What is the target, and where does the binder sit on it? The target is a DUF2019 domain-containing protein from Eubacteriales, and the sequence shown may be only one domain of it. The binder is a nanobody. Both chains are numbered sequentially from their first residue.

Target sequence: MEQVQRLIEEFITACMRLQESEEAGDYKTTNLQYDKLKKIRANLRTIGKHAFEEIIPLISNENIYVRYNAAFSIIPIEPEKARNTLNEIANSRGIIAFTSKMTLQEWDNGNLKFD

Starting nanobody, the first reference: QVQLQESGGGLVQAGGSLRLSCAASGNISSINSVGWYRQAPGKERELVASISREGYTNYADSVKGRFTISRDNAKNTVYLQMNSLKPEDTAVYYCAASLGKGIFGIATYEKQYQYWGQGTQVTVSS

A model of the two together, with the target as the first chain:
């Protein structure tokens, strides 16, 4: 479905822009990309489960921010794949590694909140 | 524009307690995270604890179990309860606010914080 594929491409683009802005300390751009990712997830859910599941292959994307955001998004539907991906990211460096460590910690504590 | 005002610093004996307050004013709806940093003489400023709008918290390993970060939304104030204080906790403590969102709204790197208080001195005597 072209609509679903467009949303997945926008997801990837937003994650890549998020990496650039977050590493640069550009909070305005960072906030725009997080808001865009929320909207993309909401749109995929509105289309249906099959559309949201198109996020799953993104856990293998070459970009670490794409992998993180995909893994976080799929926790409710593919928890084992999500956990494996988050663990790999947590062993890397930088802001995204810390974010992944915190995600795992709050998940284990039962404190994660989803949009 | 966000303004942060720390209070509650002072001199305390080792083993004692202090409670720091960080009162926020201005455009407080834009704040996604508040953190406490500290800087001892001759050392780099380091994160002590942070708390997000949603209540997620993070602590430096050196203070876990001794310090507690909390917030009172009615007063727009973030607290750092410091118990079992040690001489190595002696530092200027800074409150900082981050406007960056994220999955947790929590920030851990200094460049993620846009607004800073003036600092309050905490001195722990042996």
């Amino acid at each position: 479905m072209e609509q679903v594929q467009r949303l997945i491409e926008e997801f990837i683009t937003a994650c890549m822009r998020l990496q650039e802005s977050e590493e640069a300390g550009d909070y305005k751009t960072t906030n725009l990309q997080y808001d865009k990712l929320k909207k993309i997830r909401a749109n995929l859910r509105t289309i249906g489960k099959h559309a949201f599941e198109e996020i799953i292959p993104l856990i293998s994307n070459e970009n670490i921010y794409v992998r993180y955001n995909a893994a976080f998004s799929i926790i409710p539907i593919e928890p084992e794949k999500a956990r494996n991906t988050l663990n790999e990211i947590a062993n890397s460096r930088g802001i995204i590694a810390f974010t992944s460590k915190m995600t795992l910690q709050e998940w284990d504590n039962g404190n994660l909140k989803f949009d | 524009q966000v303004q942060l005002q720390e209070s509650g610093g002072g001199l305390v004996q080792a083993g004692g307690s202090l409670r720091l307050s960080c009162a926020a004013s201005g455009n407080i709806s834009s704040i996604n995270s508040v953190g406490w940093y500290r800087q001892a003489p001759g050392k780099e400023r380091e994160l002590v604890a942070s708390i997000s709008r949603e209540g997620y918290t993070n602590y430096a390993d050196s203070v876990k179990g001794r310090f507690t970060i909390s917030r009172d939304n009615a007063k727009n104030t973030v607290y750092l309860q410091m118990n079992s204080l040690k001489p190595e906790d002696t530092a200027v403590y800074y409150c900082a606010a981050s406007l960056g969102k994220g999955i947790f709204g929590i920030a851990t790197y200094e460049k993620q914080y846009q607004y800073w208080g003036q600092g309050t001195q905490v001195t722990v005597s042996s």

The site is mostly helical. Target residues Tyr27, Tyr34, Tyr68, Phe72, Phe98 and Met102 offer greasy and aromatic surface, while Glu22, Glu23, Asp35 and Glu106 add negative charge. The nanobody meets it mainly through CDR3, with help from CDR2.

How are the variants judged? Structures and binding outcomes alike are computed from predicted interfaces; none of this has been measured.

## Tyr56Phe/Thr57Asn/Lys101Tyr

In the reference, CDR2 Tyr56 lies against target Met102 and Glu106, and its side chain hydrogen-bonds to the backbone of Asn111. Neighbouring Thr57 only grazes Met102. CDR3 Lys101 forms a salt bridge with Asp35 and a backbone hydrogen bond to Asn31. What is the expected binding outcome of this triple variant?

Binding is predicted to be impaired relative to the reference, which stays in place. Phe56 keeps only Glu106, and Tyr101 hydrogen-bonds to Asp35 without a salt bridge. Phe has no hydroxyl and Tyr no positive charge, which probably contributes.

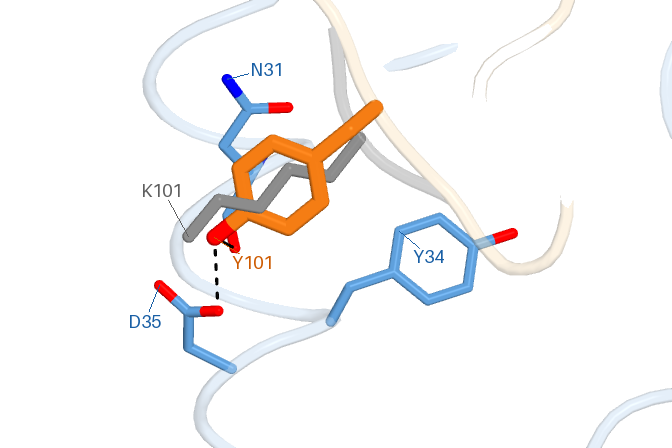
Lys101Tyr in close-up, with the old side chain gray, the new one orange and target Asn31, Tyr34 and Asp35 blue. The close-ups each come from a single predicted structure, whose polar contacts are dashed; the text follows the consensus of the predictions, so the two can differ.

## Tyr56Glu/Gly100Arg/Thr108His

Tyr56 returns as the starting point here, with its contacts to Met102, Glu106 and Asn111. In CDR3, Gly100 lightly touches target Tyr27 and Asn31, and Thr108 rests on Phe98. Where does this variant stand relative to the reference?

It is predicted to fall far behind, and the reference is unchanged. The model gives no trustworthy placement, so new contacts cannot be read. One plausible contributor is Glu56, which would bring a negative charge towards the target's Glu106.

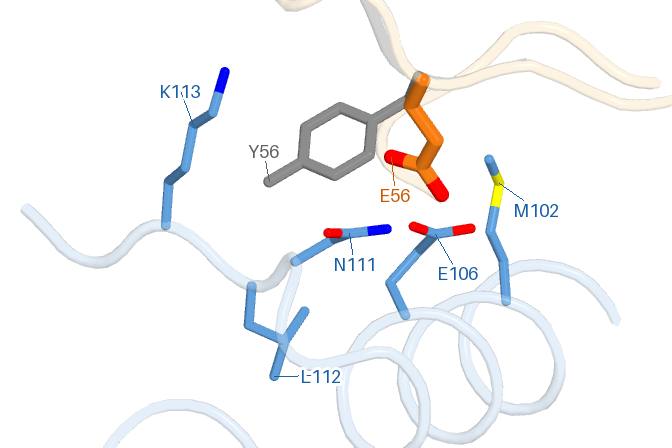
Tyr56Glu laid onto the earlier design's pose, near target Met102, Glu106, Asn111, Leu112 and Lys113.

## Glu54Ser/Gly102His

CDR2 Glu54 has no steady contact with the target, and CDR3 Gly102 just brushes Tyr34. Does this pair of substitutions improve the affinity of the binder for the target?

No, affinity is predicted to drop, and the reference holds. Ser54 still reaches nothing, while His102 gains a hydrogen bond to Glu22. Elsewhere, Tyr56 loses Met102 and Phe104 loses Thr99. The larger His side chain may disturb its surroundings, costing more than the new bond returns.

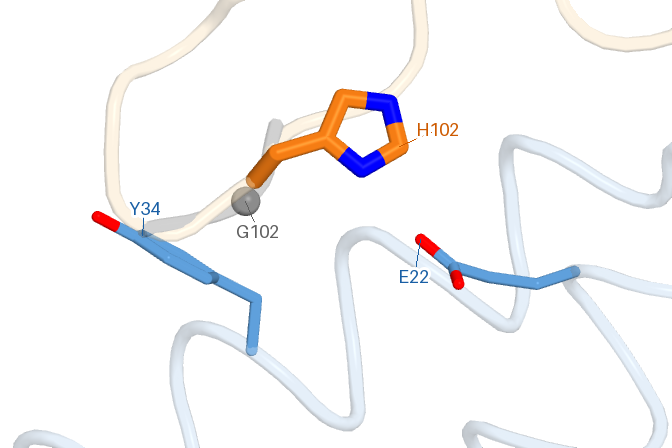
Gly102His in close-up, with target Glu22 and Tyr34.

## Asn32Gly/Leu99Ile/Ile103Ser

CDR1 Asn32 makes slight contact with target Asn31. CDR3 Leu99 sits against Tyr27 and hydrogen-bonds through its backbone to Asn31, and Ile103 nestles among Tyr34, Tyr68 and Phe72. Is this combination favourable or unfavourable for binding?

Strongly unfavourable, by prediction, so nothing is carried forward. No reliable pose emerges to show what the new residues do. Ser103 is a likely weak point, since a small polar side chain poorly replaces a greasy one among aromatic rings.

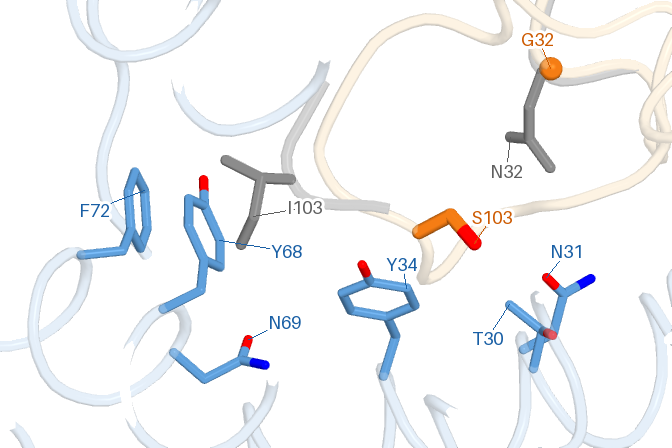
Ile103Ser and Asn32Gly laid onto the earlier design's pose, near target Thr30, Asn31, Tyr34, Tyr68, Asn69 and Phe72.

## Tyr56Leu/Gly100Pro

Tyr56 offers both a ring and a hydroxyl to the Met102, Glu106 and Asn111 region. Gly100 is a small, flexible residue beside Tyr27 and Asn31. Would the binder bind better or worse with Leu and Pro in their places?

Much worse, according to the prediction, and the reference remains. The modelled complex is again too uncertain to yield contacts. Leu56 is greasy but cannot form the side-chain hydrogen bond that Tyr makes, which may be part of the problem.

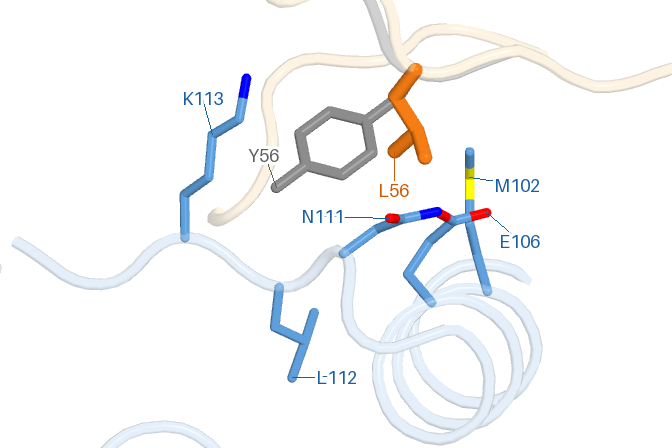
Tyr56Leu laid onto the earlier design's pose, near target Met102, Glu106, Asn111, Leu112 and Lys113.

## Gly100Met/Gly102Ser

Both glycines lie in CDR3 and make only marginal contact, Gly100 with Tyr27 and Asn31, Gly102 with Tyr34. Does predicted binding rise when both gain side chains?

Yes, it rises by a large margin, and both substitutions enter the new reference. Met100 covers Gly25, Tyr27 and Thr30, while Ser102 forms a backbone hydrogen bond to Tyr34. Lys101 also gains contact with Tyr34 and Asp35, though Ile103 lets go of Tyr34. Met's long, greasy side chain probably helps by filling space that glycine leaves empty; the two changes are not tested apart.

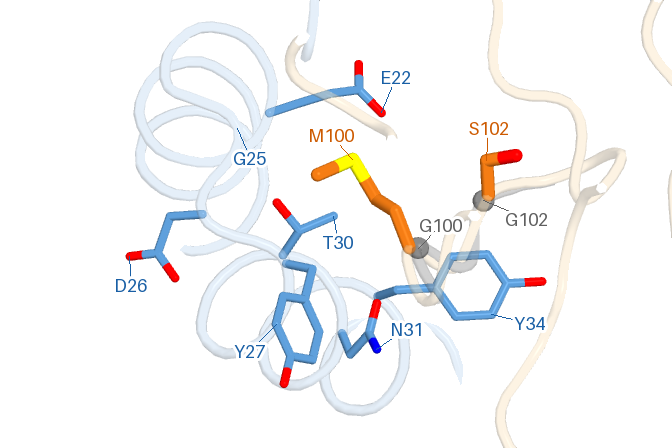
Gly100Met and Gly102Ser in close-up, with target Glu22, Gly25, Asp26, Tyr27, Thr30, Asn31 and Tyr34.

## Ser102Ala/Gln114Lys

Ser102 now holds Tyr34 through a backbone hydrogen bond, and Gln114, at the far end of CDR3, lies against Tyr27. What outcome is expected from this variant?

Binding is likely to be severely impaired relative to the reference, which stands. Ala102 and Lys114 each keep only a faint touch on their old partners. Ile103 regains Tyr34, but Tyr56 loses Met102 and Ile106 loses Phe98. The weakened contacts fit the result, though they do not show which substitution starts the loss.

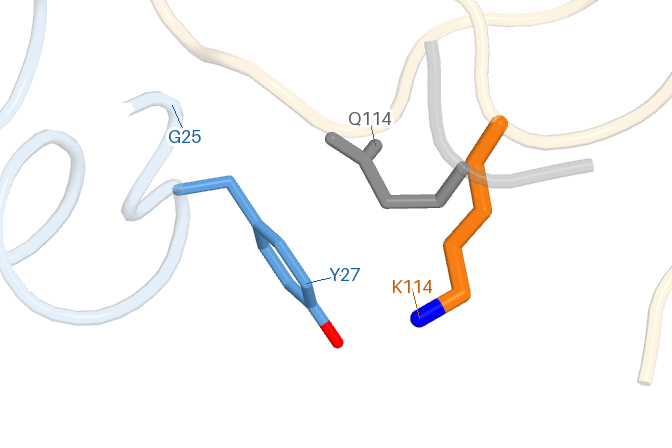
Gln114Lys in close-up, with target Gly25 and Tyr27.

## Met100Tyr/Ser102Gly/Lys111Ser

Met100 covers Gly25, Tyr27 and Thr30, and Ser102 hydrogen-bonds to Tyr34. Lys111 hovers near Glu23, Ala24 and Gly25. Ser102Gly restores the starting residue. Where does the variant stand in predicted binding?

Far behind the reference, which is kept. Tyr100 hydrogen-bonds to Glu22 and touches Thr30, but gives up Gly25 and Tyr27. Gly102 loses its hydrogen bond, and Ser111 reaches nothing steadily. Replacing Lys111 also removes a positive charge beside an acidic stretch, a possible part of the cost.

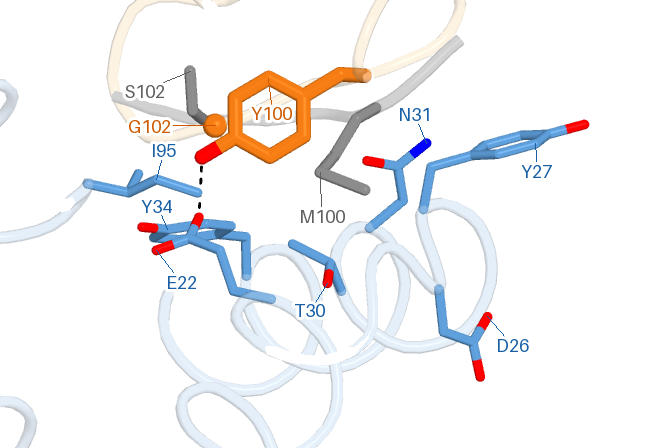
Met100Tyr and Ser102Gly in close-up, with target Glu22, Asp26, Tyr27, Thr30, Asn31, Tyr34 and Ile95.

## Tyr56Gly/Leu99Phe/Lys101Arg

Three contact residues change together: Tyr56 over Met102 and Glu106, Leu99 against Tyr27, and Lys101, bridged to Asp35 and touching Asn31 and Tyr34. Does this improve the predicted affinity?

No, affinity is expected to drop sharply, and the reference is untouched. No dependable pose is available for comparison. Gly56 has no side chain to replace the ring and hydroxyl of Tyr, a probable handicap even though Arg101 preserves positive charge.

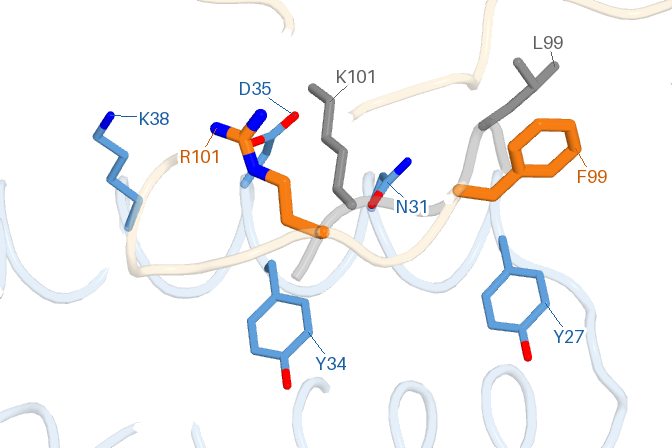
Lys101Arg and Leu99Phe in close-up, with target Tyr27, Asn31, Tyr34, Asp35 and Lys38.

## Ser102Leu/Thr108Ile

Ser102 makes its backbone hydrogen bond to Tyr34, and Thr108 rests on Phe98. Both would become larger and greasier. Is that favourable or unfavourable?

Very unfavourable, as predicted, so both original residues stay. The model cannot settle the complex convincingly. Leu102 may simply be too bulky where small Ser fits, but the pair is not separated.

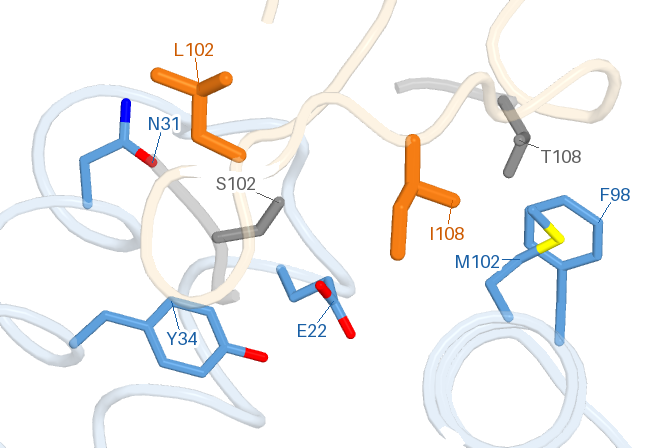
Ser102Leu and Thr108Ile in close-up, with target Glu22, Asn31, Tyr34, Phe98 and Met102.

## Ser102Ile/Lys111Leu

Ser102 again starts with its bond to Tyr34, and Lys111 with its light contact around Glu23, Ala24 and Gly25. Would binding be better or worse with two greasy replacements?

Far worse, it is predicted, and the reference persists. The placement is too doubtful to assign contacts. Losing the positive charge of Lys111 near Glu23 is one plausible cost, and bulk at 102 another.

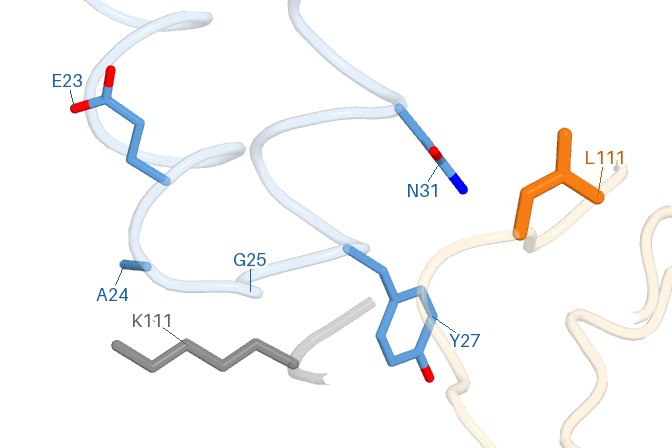
Lys111Leu laid onto the earlier design's pose, near target Glu23, Ala24, Gly25, Tyr27 and Asn31.

## Leu99Phe/Ile106Val/Tyr109Phe

Leu99 contacts Tyr27 and Asn31, Ile106 lies on Phe98 and Met102, and Tyr109 touches Gly94 and Ile95, with a side-chain hydrogen bond to the Gly94 backbone. Does predicted binding rise after these changes?

No, it falls steeply, and none is adopted. The binder shifts on the target: Phe99 and Val106 lose steady contact, Phe109 merely grazes Thr103, and Tyr56 leaves Met102. That broad displacement fits the poor result, but the contacts cannot say which substitution triggers it.

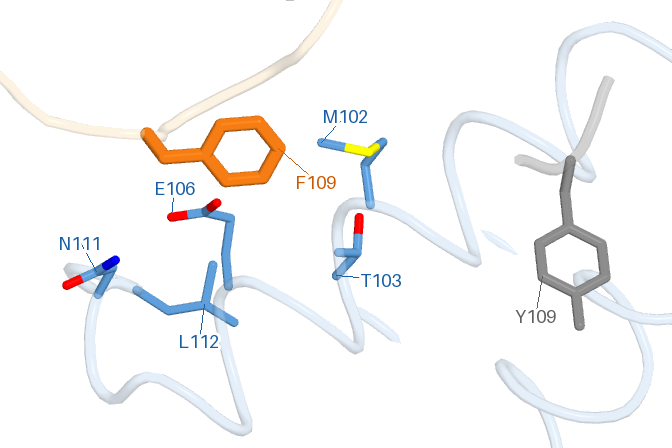
Tyr109Phe in close-up, with the old binder laid onto the new pose, near target Met102, Thr103, Glu106, Asn111 and Leu112.

## Leu99Lys/Ile106Leu/Tyr109Thr

The same three positions change, with different residues. Leu99 still begins against Tyr27 and Asn31, Ile106 on Phe98 and Met102, and Tyr109 beside Gly94 and Ile95. What is the expected outcome?

Binding is likely improved relative to the reference, and all three substitutions are carried forward. Lys99 and Leu106 keep their predecessors' contacts, while Thr109 retains Ile95 but loses Gly94. These contacts do not explain the gain. A positive charge at 99 may suit the generally acidic surroundings, but that is only a possibility.

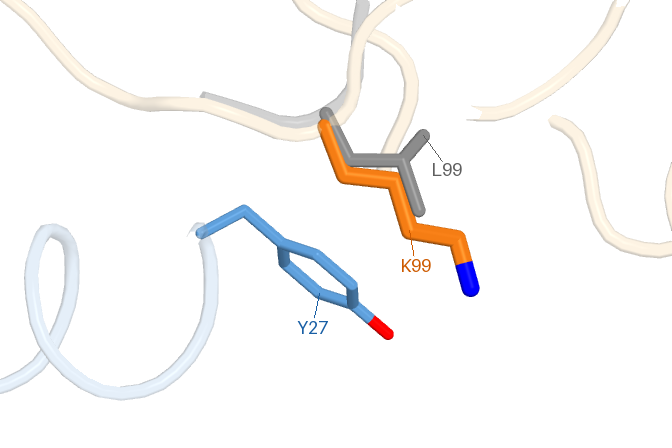
Leu99Lys in close-up, with target Tyr27.

## Lys99Arg/Met100Tyr/Ile103Val

Lys99 contacts Tyr27 and Asn31. Met100 now spans Glu22, Gly25, Tyr27 and Thr30, and Ile103 sits on Tyr68 and Phe72. Where does this variant stand?

Behind the reference, by prediction, which therefore remains. Arg99 and Val103 keep the same partners. Tyr100 gains side-chain hydrogen bonds to the backbones of Gly25 and Asp26, but loses Glu22. The listed contacts do not account for the decline; Val's smaller side chain may fill its greasy pocket less well.

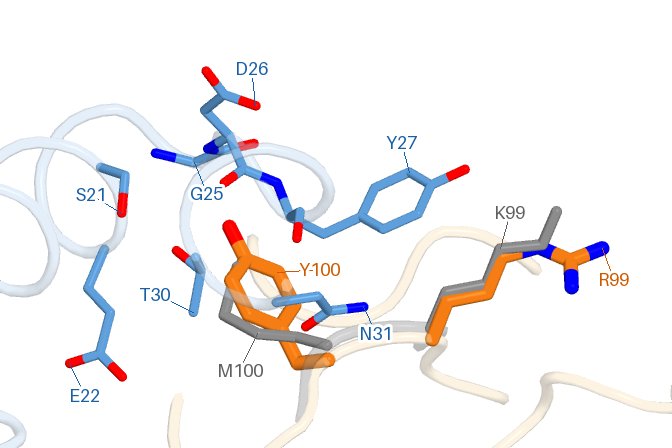
Met100Tyr and Lys99Arg in close-up, with target Ser21, Glu22, Gly25, Asp26, Tyr27, Thr30 and Asn31.

## Tyr56Arg/Phe104Leu/Lys111Val

Tyr56 holds Met102, Glu106 and Asn111. Phe104 reaches Thr99, Met102, Thr103, Glu106 and Leu112, and Lys111 now rests on Ala24. Does this variant improve predicted affinity?

No, a large drop is expected, and the reference survives. No credible pose reveals the replacements' contacts. Leu104 is smaller than Phe and lacks its aromatic ring, so it may cover that broad patch poorly.

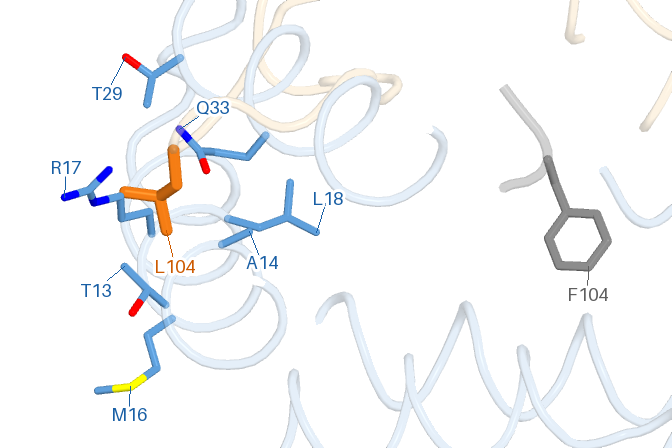
Phe104Leu laid onto the earlier design's pose, near target Thr13, Ala14, Met16, Arg17, Leu18, Thr29 and Gln33.

## Lys101Tyr/Phe104Leu

Lys101 bridges to Asp35 and touches Asn31 and Tyr34, while Phe104 spans its five target partners. Is changing both favourable or unfavourable?

Markedly unfavourable, in the prediction, and neither is kept. Tyr101 loses Asp35, and Leu104 retains only Met102. Tyr56 also leaves Met102, and Ser102 loses its bond to Tyr34, although Ile103 gains Tyr34. Losing the positive charge at 101 and the larger ring at 104 plausibly explains much of this.

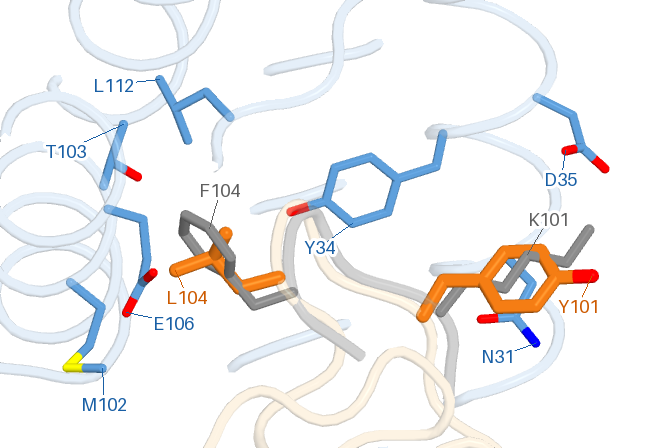
Lys101Tyr and Phe104Leu in close-up, with target Asn31, Tyr34, Asp35, Met102, Thr103, Glu106 and Leu112.

## The best design

Which design leads overall? It is the last reference, carrying Leu99Lys, Gly100Met, Gly102Ser, Ile106Leu and Tyr109Thr. Its predicted binding is far better than the start's, and its modelled interface is confident.

Best design: QVQLQESGGGLVQAGGSLRLSCAASGNISSINSVGWYRQAPGKERELVASISREGYTNYADSVKGRFTISRDNAKNTVYLQMNSLKPEDTAVYYCAASKMKSIFGLATTEKQYQYWGQGTQVTVSS

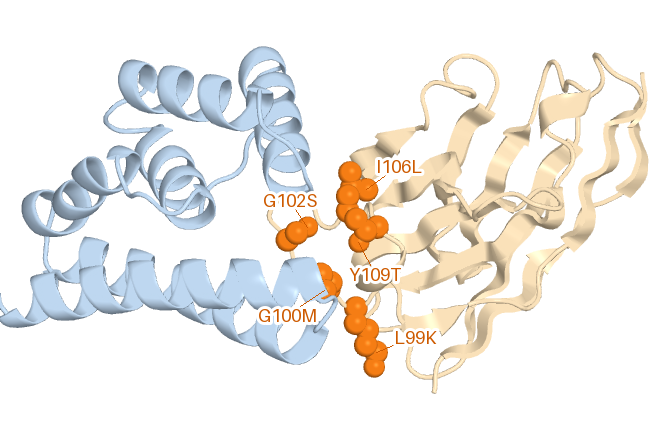
The whole final complex, with the target pale blue, the binder pale orange and the side chains that differ from the start shown as orange spheres.

## What this target wants from a binder

Which positions carry the interface? The predictions favor Tyr at 56, where Phe, Glu, Leu, Gly and Arg all appear in losing variants, and Phe at 104, where Leu appears in two. They also favor Lys at 101, facing Asp35, over Tyr or Arg. None of these replacements is tested alone, so each lesson keeps some doubt.

What suits the rest of CDR3? A long, greasy Met at 100 and a small Ser at 102 arrive together in a large predicted gain. Ile at 103 suits the Tyr68 and Phe72 pocket, and Leu at 106 suits Phe98 and Met102. Lys at 99 and Thr at 109 belong to the same improved variant as Leu106, so their separate worth is unknown. Keeping Thr108, Lys111 and Gln114 is also favored, with the same caution.

What is best avoided? The predictions speak against bulky, greasy residues at 102, loss of positive charge at 101 or 111, and shrinking the side chains at 56 or 104. They also warn that an added hydrogen bond, as with His102 or Tyr100, does not guarantee better binding.